# A nanobody against phosphate acetyltransferase

The target, a phosphate acetyltransferase from Hyphomicrobiales (possibly a single domain): MRIGARASVSRRFEPAEIAAFHRLAGAPEADASTVPEPLVAGMISHLLGVELPGRGTNYLKQSLDFHHAAPASRALVASVEITRLRPEKHLCDLATTVTCDDGRLIATGRALVYVEDVASREPAPDREAS

The starting binder, a nanobody: DVQLVESGGGLVQAGGSLRVSCAASGRTSSLLRMGWFRQAPGKEREFVAAILLIIGIPYYADSVKGRFTISRDSAKNTVYLQMNSLKPEDTAVYYCAASTDTGNIYSSEESSFDYWGQGTQVTVSS

In silico complex, binder last:
Amino acid sequence: MRIGARASVSRRFEPAEIAAFHRLAGAPEADASTVPEPLVAGMISHLLGVELPGRGTNYLKQSLDFHHAAPASRALVASVEITRLRPEKHLCDLATTVTCDDGRLIATGRALVYVEDVASREPAPDREAS
Amino acid sequence: DVQLVESGGGLVQAGGSLRVSCAASGRTSSLLRMGWFRQAPGKEREFVAAILLIIGIPYYADSVKGRFTISRDSAKNTVYLQMNSLKPEDTAVYYCAASTDTGNIYSSEESSFDYWGQGTQVTVSS
Repeated sequence: MRIGARASVSRRFEPAEIAAFHRLAGAPEADASTVPEPLVAGMISHLLGVELPGRGTNYLKQSLDFHHAAPASRALVASVEITRLRPEKHLCDLATTVTCDDGRLIATGRALVYVEDVASREPAPDREAS
Repeated sequence: DVQLVESGGGLVQAGGSLRVSCAASGRTSSLLRMGWFRQAPGKEREFVAAILLIIGIPYYADSVKGRFTISRDSAKNTVYLQMNSLKPEDTAVYYCAASTDTGNIYSSEESSFDYWGQGTQVTVSS
């Protein structure tokens, strides 16, 4: 893993999926035209556990600020970037964002994660400064 | 209450390279993106490149893709434009611009940028 390494995922949430989430959450009449914040945050959790740093990653802290409601049926892009590594403590800090294909910034935040083998999990770098 | 100061402009031969930088100061915590516009004599100011500060995702005008690279420092208060394979058509005053707008983060429109620098001259000789 390297400081500046990034990963992203794109996904849409359709109204039927959102309605299913609301039924499970006990709010079956809730609006399905926007994506609930827990589902948006779940895109970031998926990235951390699957892509970067990947498997064996455990959340220690997360903060997210939401700037706009995420619309249903539009592509949302979650992105993460490594901002700090402490391999001796198995710690990785990341910047996190979620954007919409219409140009809106849905959420920004940070993650602190525990990764058993931080130094050996380098993804292909796409750092702007290399 | 945000000030942008450009530096690094100059004269370079066609095919050469030049790096310009922009330092932001003041109330910079709300800045979401910074970028570059340019204006040649007698022409309207045009978009060149911008970068989303918190995660470092860049975007470019078609005319500079593959030749120019925008980046930011770790403190996210300074952005750089590396200009390679320069052409005489790249001759312009290069203006740094910054935005706090969460609703249009990939816009190339002048009106979506809130703060502007004084500009730095880049001259590409043939």

The site combines a strand surface (target R6, S79 to E81, A95 to T97, T99, T108 and G109) with two loop segments (target H67 and H68, and G103 to L105). All structures and outcomes here are computed predictions, with nothing measured in the laboratory.

Numbering is sequential along each chain rather than by an antibody scheme, and mutations always refer to the binder. Each variant is compared with the reference, the best design so far.

At the start, the binder's CDR2 lies against the strands through I54, I55 and G56, and its framework R72 forms a salt bridge with target E81. L32 in CDR1 packs against target L105, while T102 and I105 in CDR3 engage the loops.

## CDR3 at the target loops, with CDR2 alongside

G56->N/T102->Y is predicted to weaken binding sharply. In the reference, binder G56 makes a backbone hydrogen bond to target R6. Binder T102 packs against target H67 and L105, hydrogen bonds to H68 through both side chain and backbone, and pairs its backbone with that of L105. The variant has no reliable docked arrangement, so its contacts are unknown. Either larger side chain could crowd a close fit.

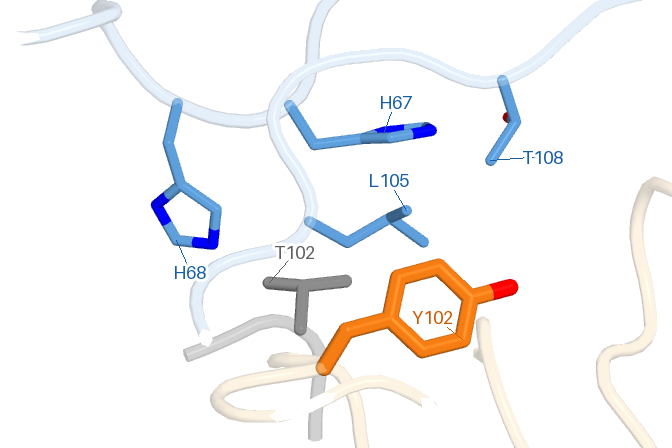
T102->Y near target H67, H68, L105 and T108, with the old side chain gray, the new one orange and target residues blue. The close-ups each come from a single predicted structure, whose polar contacts are dashed; the description keeps to bonds found in a majority of the models.

For T102->L/Y106->T, predicted affinity is much worse. Leucine lacks the hydroxyl with which binder T102 can bond to target H68, and threonine replaces a ring that grazes target T99. No placement is dependable, and the lost hydrogen bond is only one plausible cause.

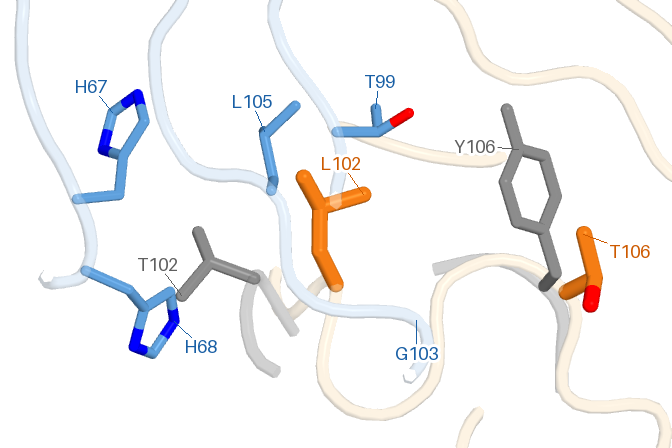
T102->L/Y106->T overlaid on the reference pose, near target H67, H68, T99, G103 and L105.

Against the reference, I57->Y/G103->W greatly lowers computed affinity. Binder I57 only brushes target S79, and binder G103 sits lightly against target H68 and D102 to R104. The variant cannot be placed with confidence. Light contact need not mean room for a large ring, although either mutation could be responsible.

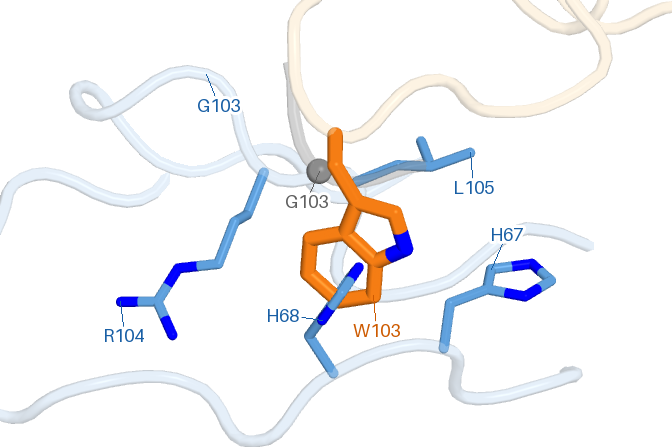
G103->W overlaid on the reference pose, near target H67, H68 and G103 to L105.

With I51->N/T102->W, the predicted outcome is a large loss of affinity. Binder I51 has no steady target contact, though a polar replacement might disturb the nanobody's own packing. Tryptophan at 102 puts a bulky ring where threonine fits against target H67, H68 and L105. Again, no trustworthy complex emerges.

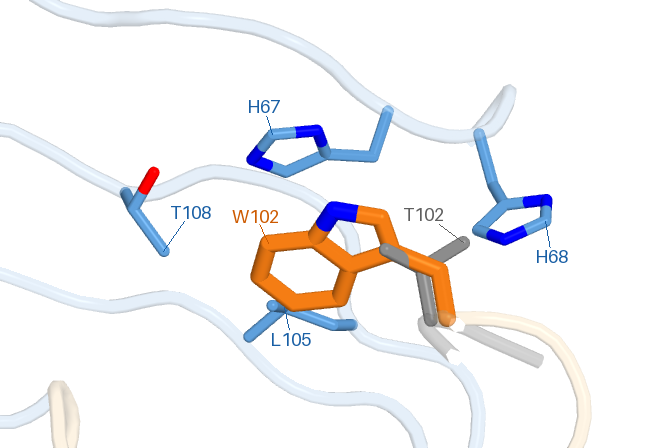
T102->W overlaid on the reference pose, near target H67, H68, L105 and T108.

G103->E/Y106->W is predicted to strengthen binding. Where glycine made only glancing contact, binder E103 packs against target H68 and R104. Binder N104 also gains a backbone hydrogen bond with target G103, while W106 has no steady target contact. This suggests a benefit from the fit around 103, though the mutations are not separated. Glutamate is chemically reasonable beside arginine, but no salt bridge appears. The variant becomes the reference.

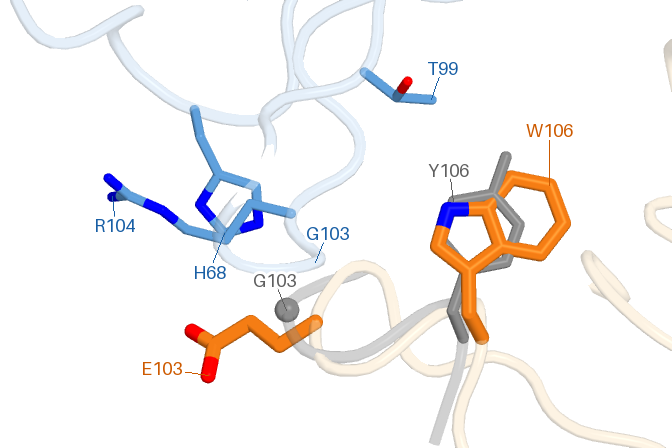
G103->E/Y106->W near target H68, T99, G103 and R104.

## The strand surface and the neighbouring loops

For I55->V/T100->A, modelled affinity improves. Binder I55 packs against target S79, V80, E81 and T97, whereas the shorter valine meets S79, A95, T96 and T97. Binder I105 also regains packing against target G103. Position 100 has no steady target contact before or after. Valine may seat better on the strands while keeping a branched, nonpolar shape, but an indirect effect of alanine is possible. Both mutations carry forward.

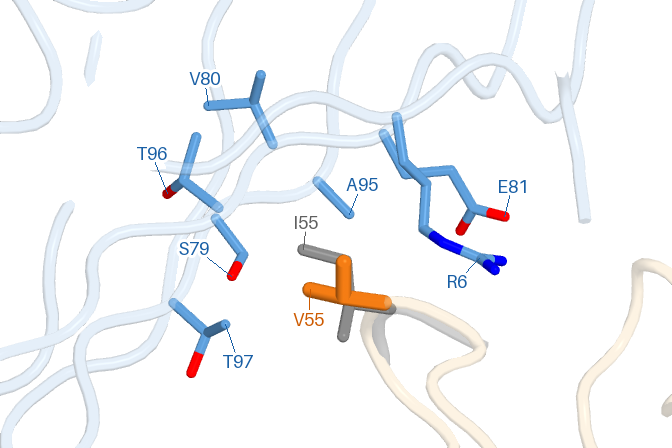
I55->V near target R6, S79 to E81 and A95 to T97.

Relative to this reference, L32->F/E103->G/I105->V/W106->F raises predicted affinity. Binder F32 reaches target H67 and T108 as well as L105, consistent with a ring covering more surface than leucine. Binder V105 keeps the backbone bond to target G103 and packing on L105, but stops packing on G103 and T99. Binder F106 now packs against that T99.

Restoring glycine gives up the packing on target H68, and binder N104 loses its backbone bond. Meanwhile, binder V55 adds target V80 and E81, and binder G56 gains a backbone bond to E81. All four mutations carry forward, with no way to assign individual credit.

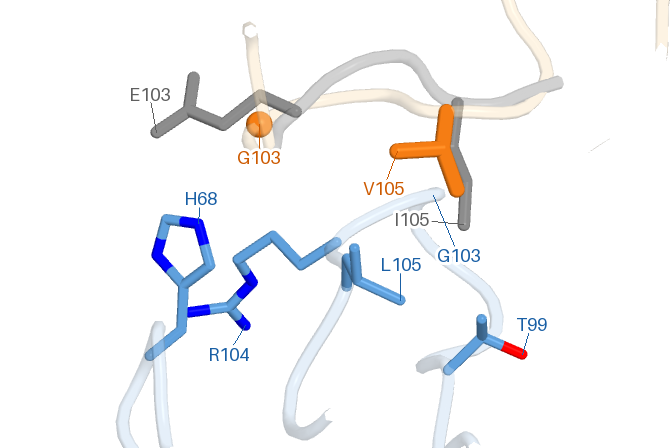
I105->V and E103->G near target H68, T99 and G103 to L105.

With T102->V/G103->K/V105->L/F106->Y, the prediction is a steep loss of affinity. Valine resembles binder T102 in shape but cannot make its side-chain bond to target H68. Lysine brings positive charge near target R104, and the other mutations alter residues touching target L105 and T99. Without a credible pose, these explanations remain untested.

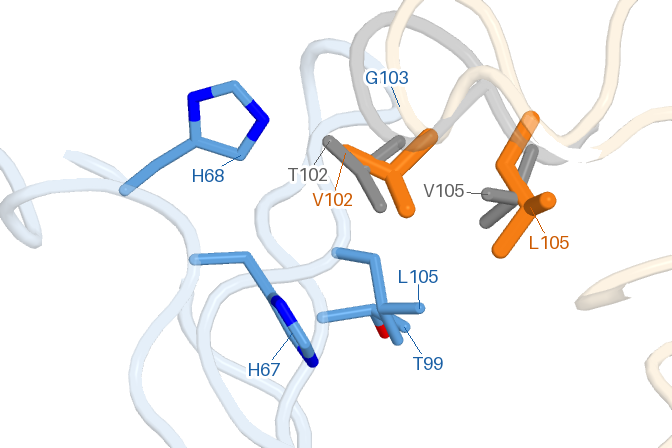
T102->V and V105->L overlaid on the reference pose, near target H67, H68, T99, G103 and L105.

V55->T/D101->P/T102->P/V105->L is expected to weaken binding greatly. Threonine puts a hydroxyl into the broad strand contact of binder V55, and leucine reshapes the residue touching target L105. Binder D101 has no steady contact, but consecutive prolines could distort CDR3 where T102 bonds to the target. No convincing complex is found.

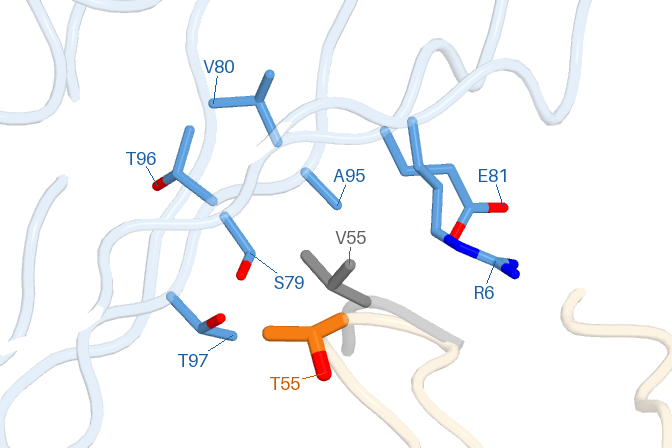
V55->T overlaid on the reference pose, near target R6, S79 to E81 and A95 to T97.

For I54->V/G103->V, computed affinity improves. Binder 54 keeps its packing on target T108 and drops T97, while V103, like glycine, only brushes the target loops. Elsewhere, binder T102 gains packing on target H68, N104 recovers its backbone bond to target G103, and V105 loses packing on target L105. The mutated residues' own contacts do not explain the gain; valine at 103 may help by restricting the loop. This variant is the new reference.

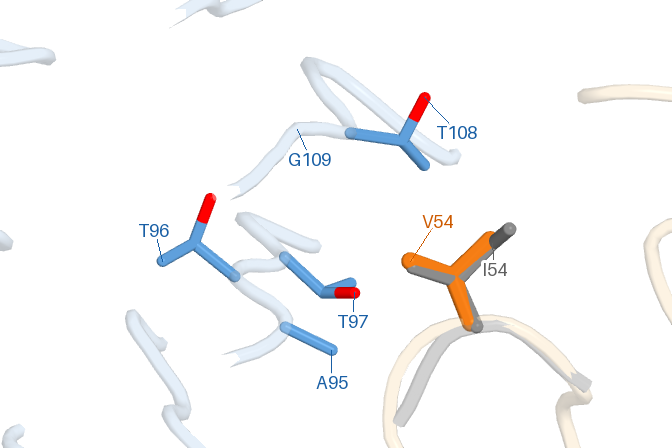
I54->V near target A95 to T97, T108 and G109.

## CDR3 and CDR1 around target L105

Compared with the reference, T102->P/F106->Y markedly lowers predicted affinity. Binder T102 both packs against and hydrogen bonds to the target loops, and F106 rests on target T99. The variant has no secure placement. Tyrosine at 106 was tolerated in the starting design, so suspicion falls on proline, which has neither a hydroxyl nor a backbone NH.

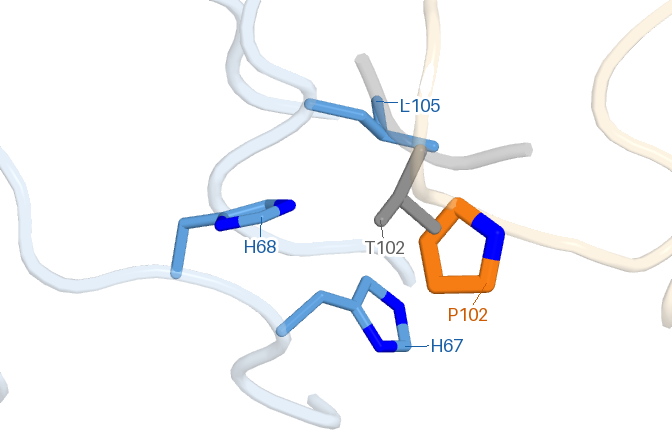
T102->P near target H67, H68 and L105.

With F32->V/V105->Y, the computed outcome is a large loss of affinity. Valine probably cannot span target H67, L105 and T108 as binder F32 does. Tyrosine adds bulk where the backbone of binder V105 bonds to target G103. The pose is uncertain, and either change could matter.

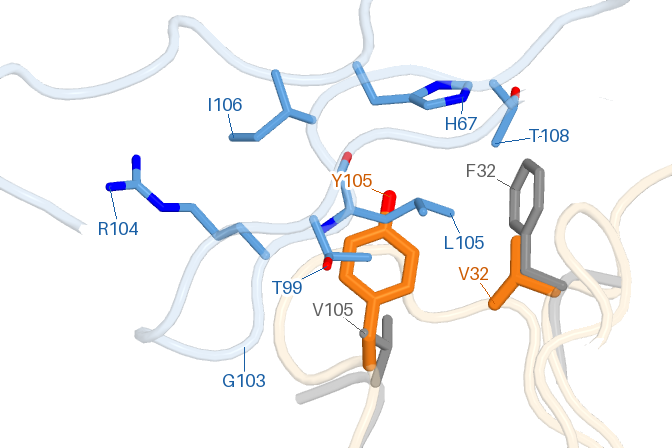
F32->V/V105->Y overlaid on the reference pose, near target H67, T99, G103 to I106 and T108.

V105->T/F106->H is predicted to weaken binding substantially. Both mutations roughly preserve shape while adding polarity, beside the backbone bond to target G103 and at the packing contact with target T99. No reliable pose results. This patch may prefer less polar side chains, although threonine could in principle keep the backbone bond.

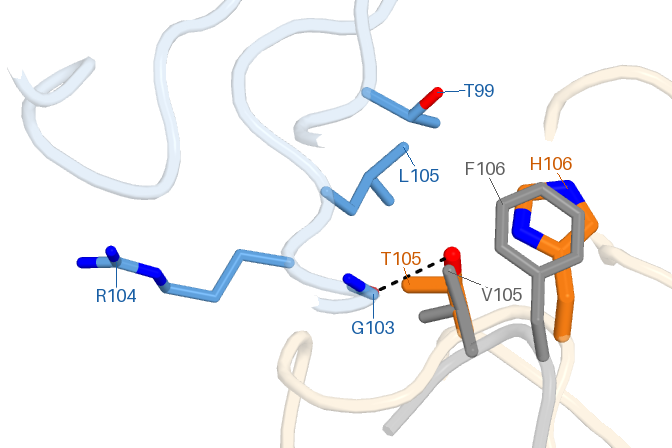
V105->T/F106->H near target T99 and G103 to L105.

## Contacts across the CDRs

For F32->Y/G56->L/T102->R/V105->I, predicted affinity is far worse. Tyrosine adds a hydroxyl to the ring against target H67, L105 and T108. Leucine adds bulk where binder G56 bonds to target R6 and E81, and arginine replaces the compact threonine at target H68. Isoleucine at 105 was tolerated earlier, making it the least likely cause, but there is no dependable complex to inspect.

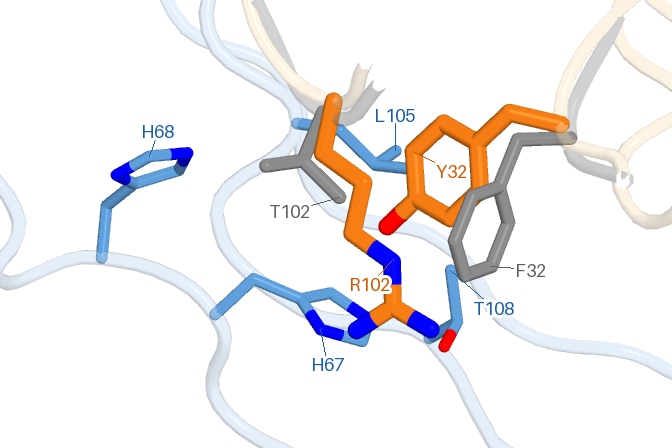
T102->R and F32->Y overlaid on the reference pose, near target H67, H68, L105 and T108.

Taking the reference as baseline, V55->F/I57->Q sharply lowers modelled affinity. Binder V55 lies against target R6, S79 to E81 and A95 to T97, with a backbone bond to T97, whereas I57 only grazes target S79. The variant does not dock with confidence. A ring at 55 may hold CDR2 off the strands, though glutamine could also contribute.

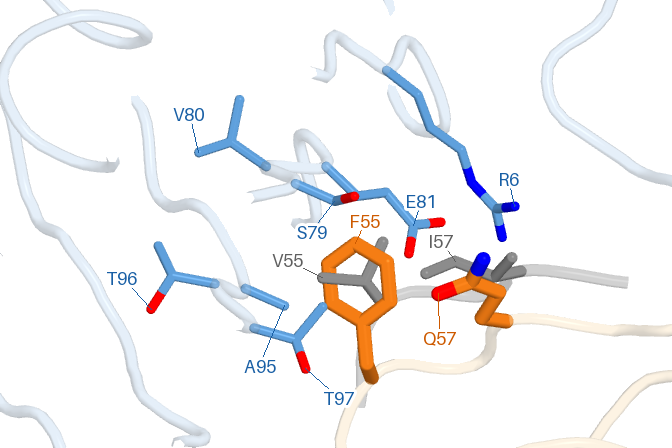
V55->F/I57->Q near target R6, S79 to E81 and A95 to T97.

## What the target wants

The best design is the reference reached with I54->V/G103->V. It has a confidently modelled interface and is predicted to bind far better than the start, from which it differs by L32->F/I54->V/I55->V/T100->A/G103->V/I105->V/Y106->F.

Its sequence: DVQLVESGGGLVQAGGSLRVSCAASGRTSSLFRMGWFRQAPGKEREFVAAILLVVGIPYYADSVKGRFTISRDSAKNTVYLQMNSLKPEDTAVYYCAASADTVNVFSSEESSFDYWGQGTQVTVSS

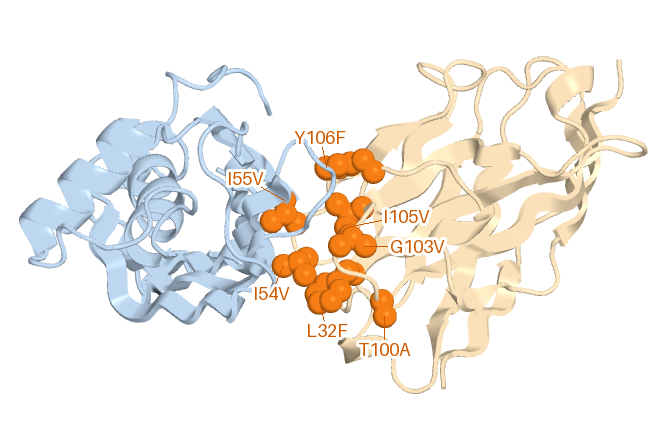
The whole final complex, with the target pale blue, the binder pale orange and side chains that differ from the start as orange spheres.

On the strands, the predictions favor compact, branched, nonpolar side chains at binder 54 and 55. They also favor keeping binder G56 for its close backbone approach to target R6 and E81, with binder R72 supplying the salt bridge to E81.

At the loops, they favor threonine at binder 102, small enough to fit and able to hydrogen bond to target H68. Binder N104 and V105 provide backbone bonds to target G103. Phenylalanine suits binder 32, against target H67, L105 and T108, and binder 106, against target T99. Binder 103 is more permissive, accepting glycine, glutamate or valine.

The predictions argue against replacing binder T102 or G56, adding large rings at 55, 103 or 105, and making 55 or the 105/106 pair more polar. Because every variant combines mutations, each of these preferences is an inference rather than an isolated effect.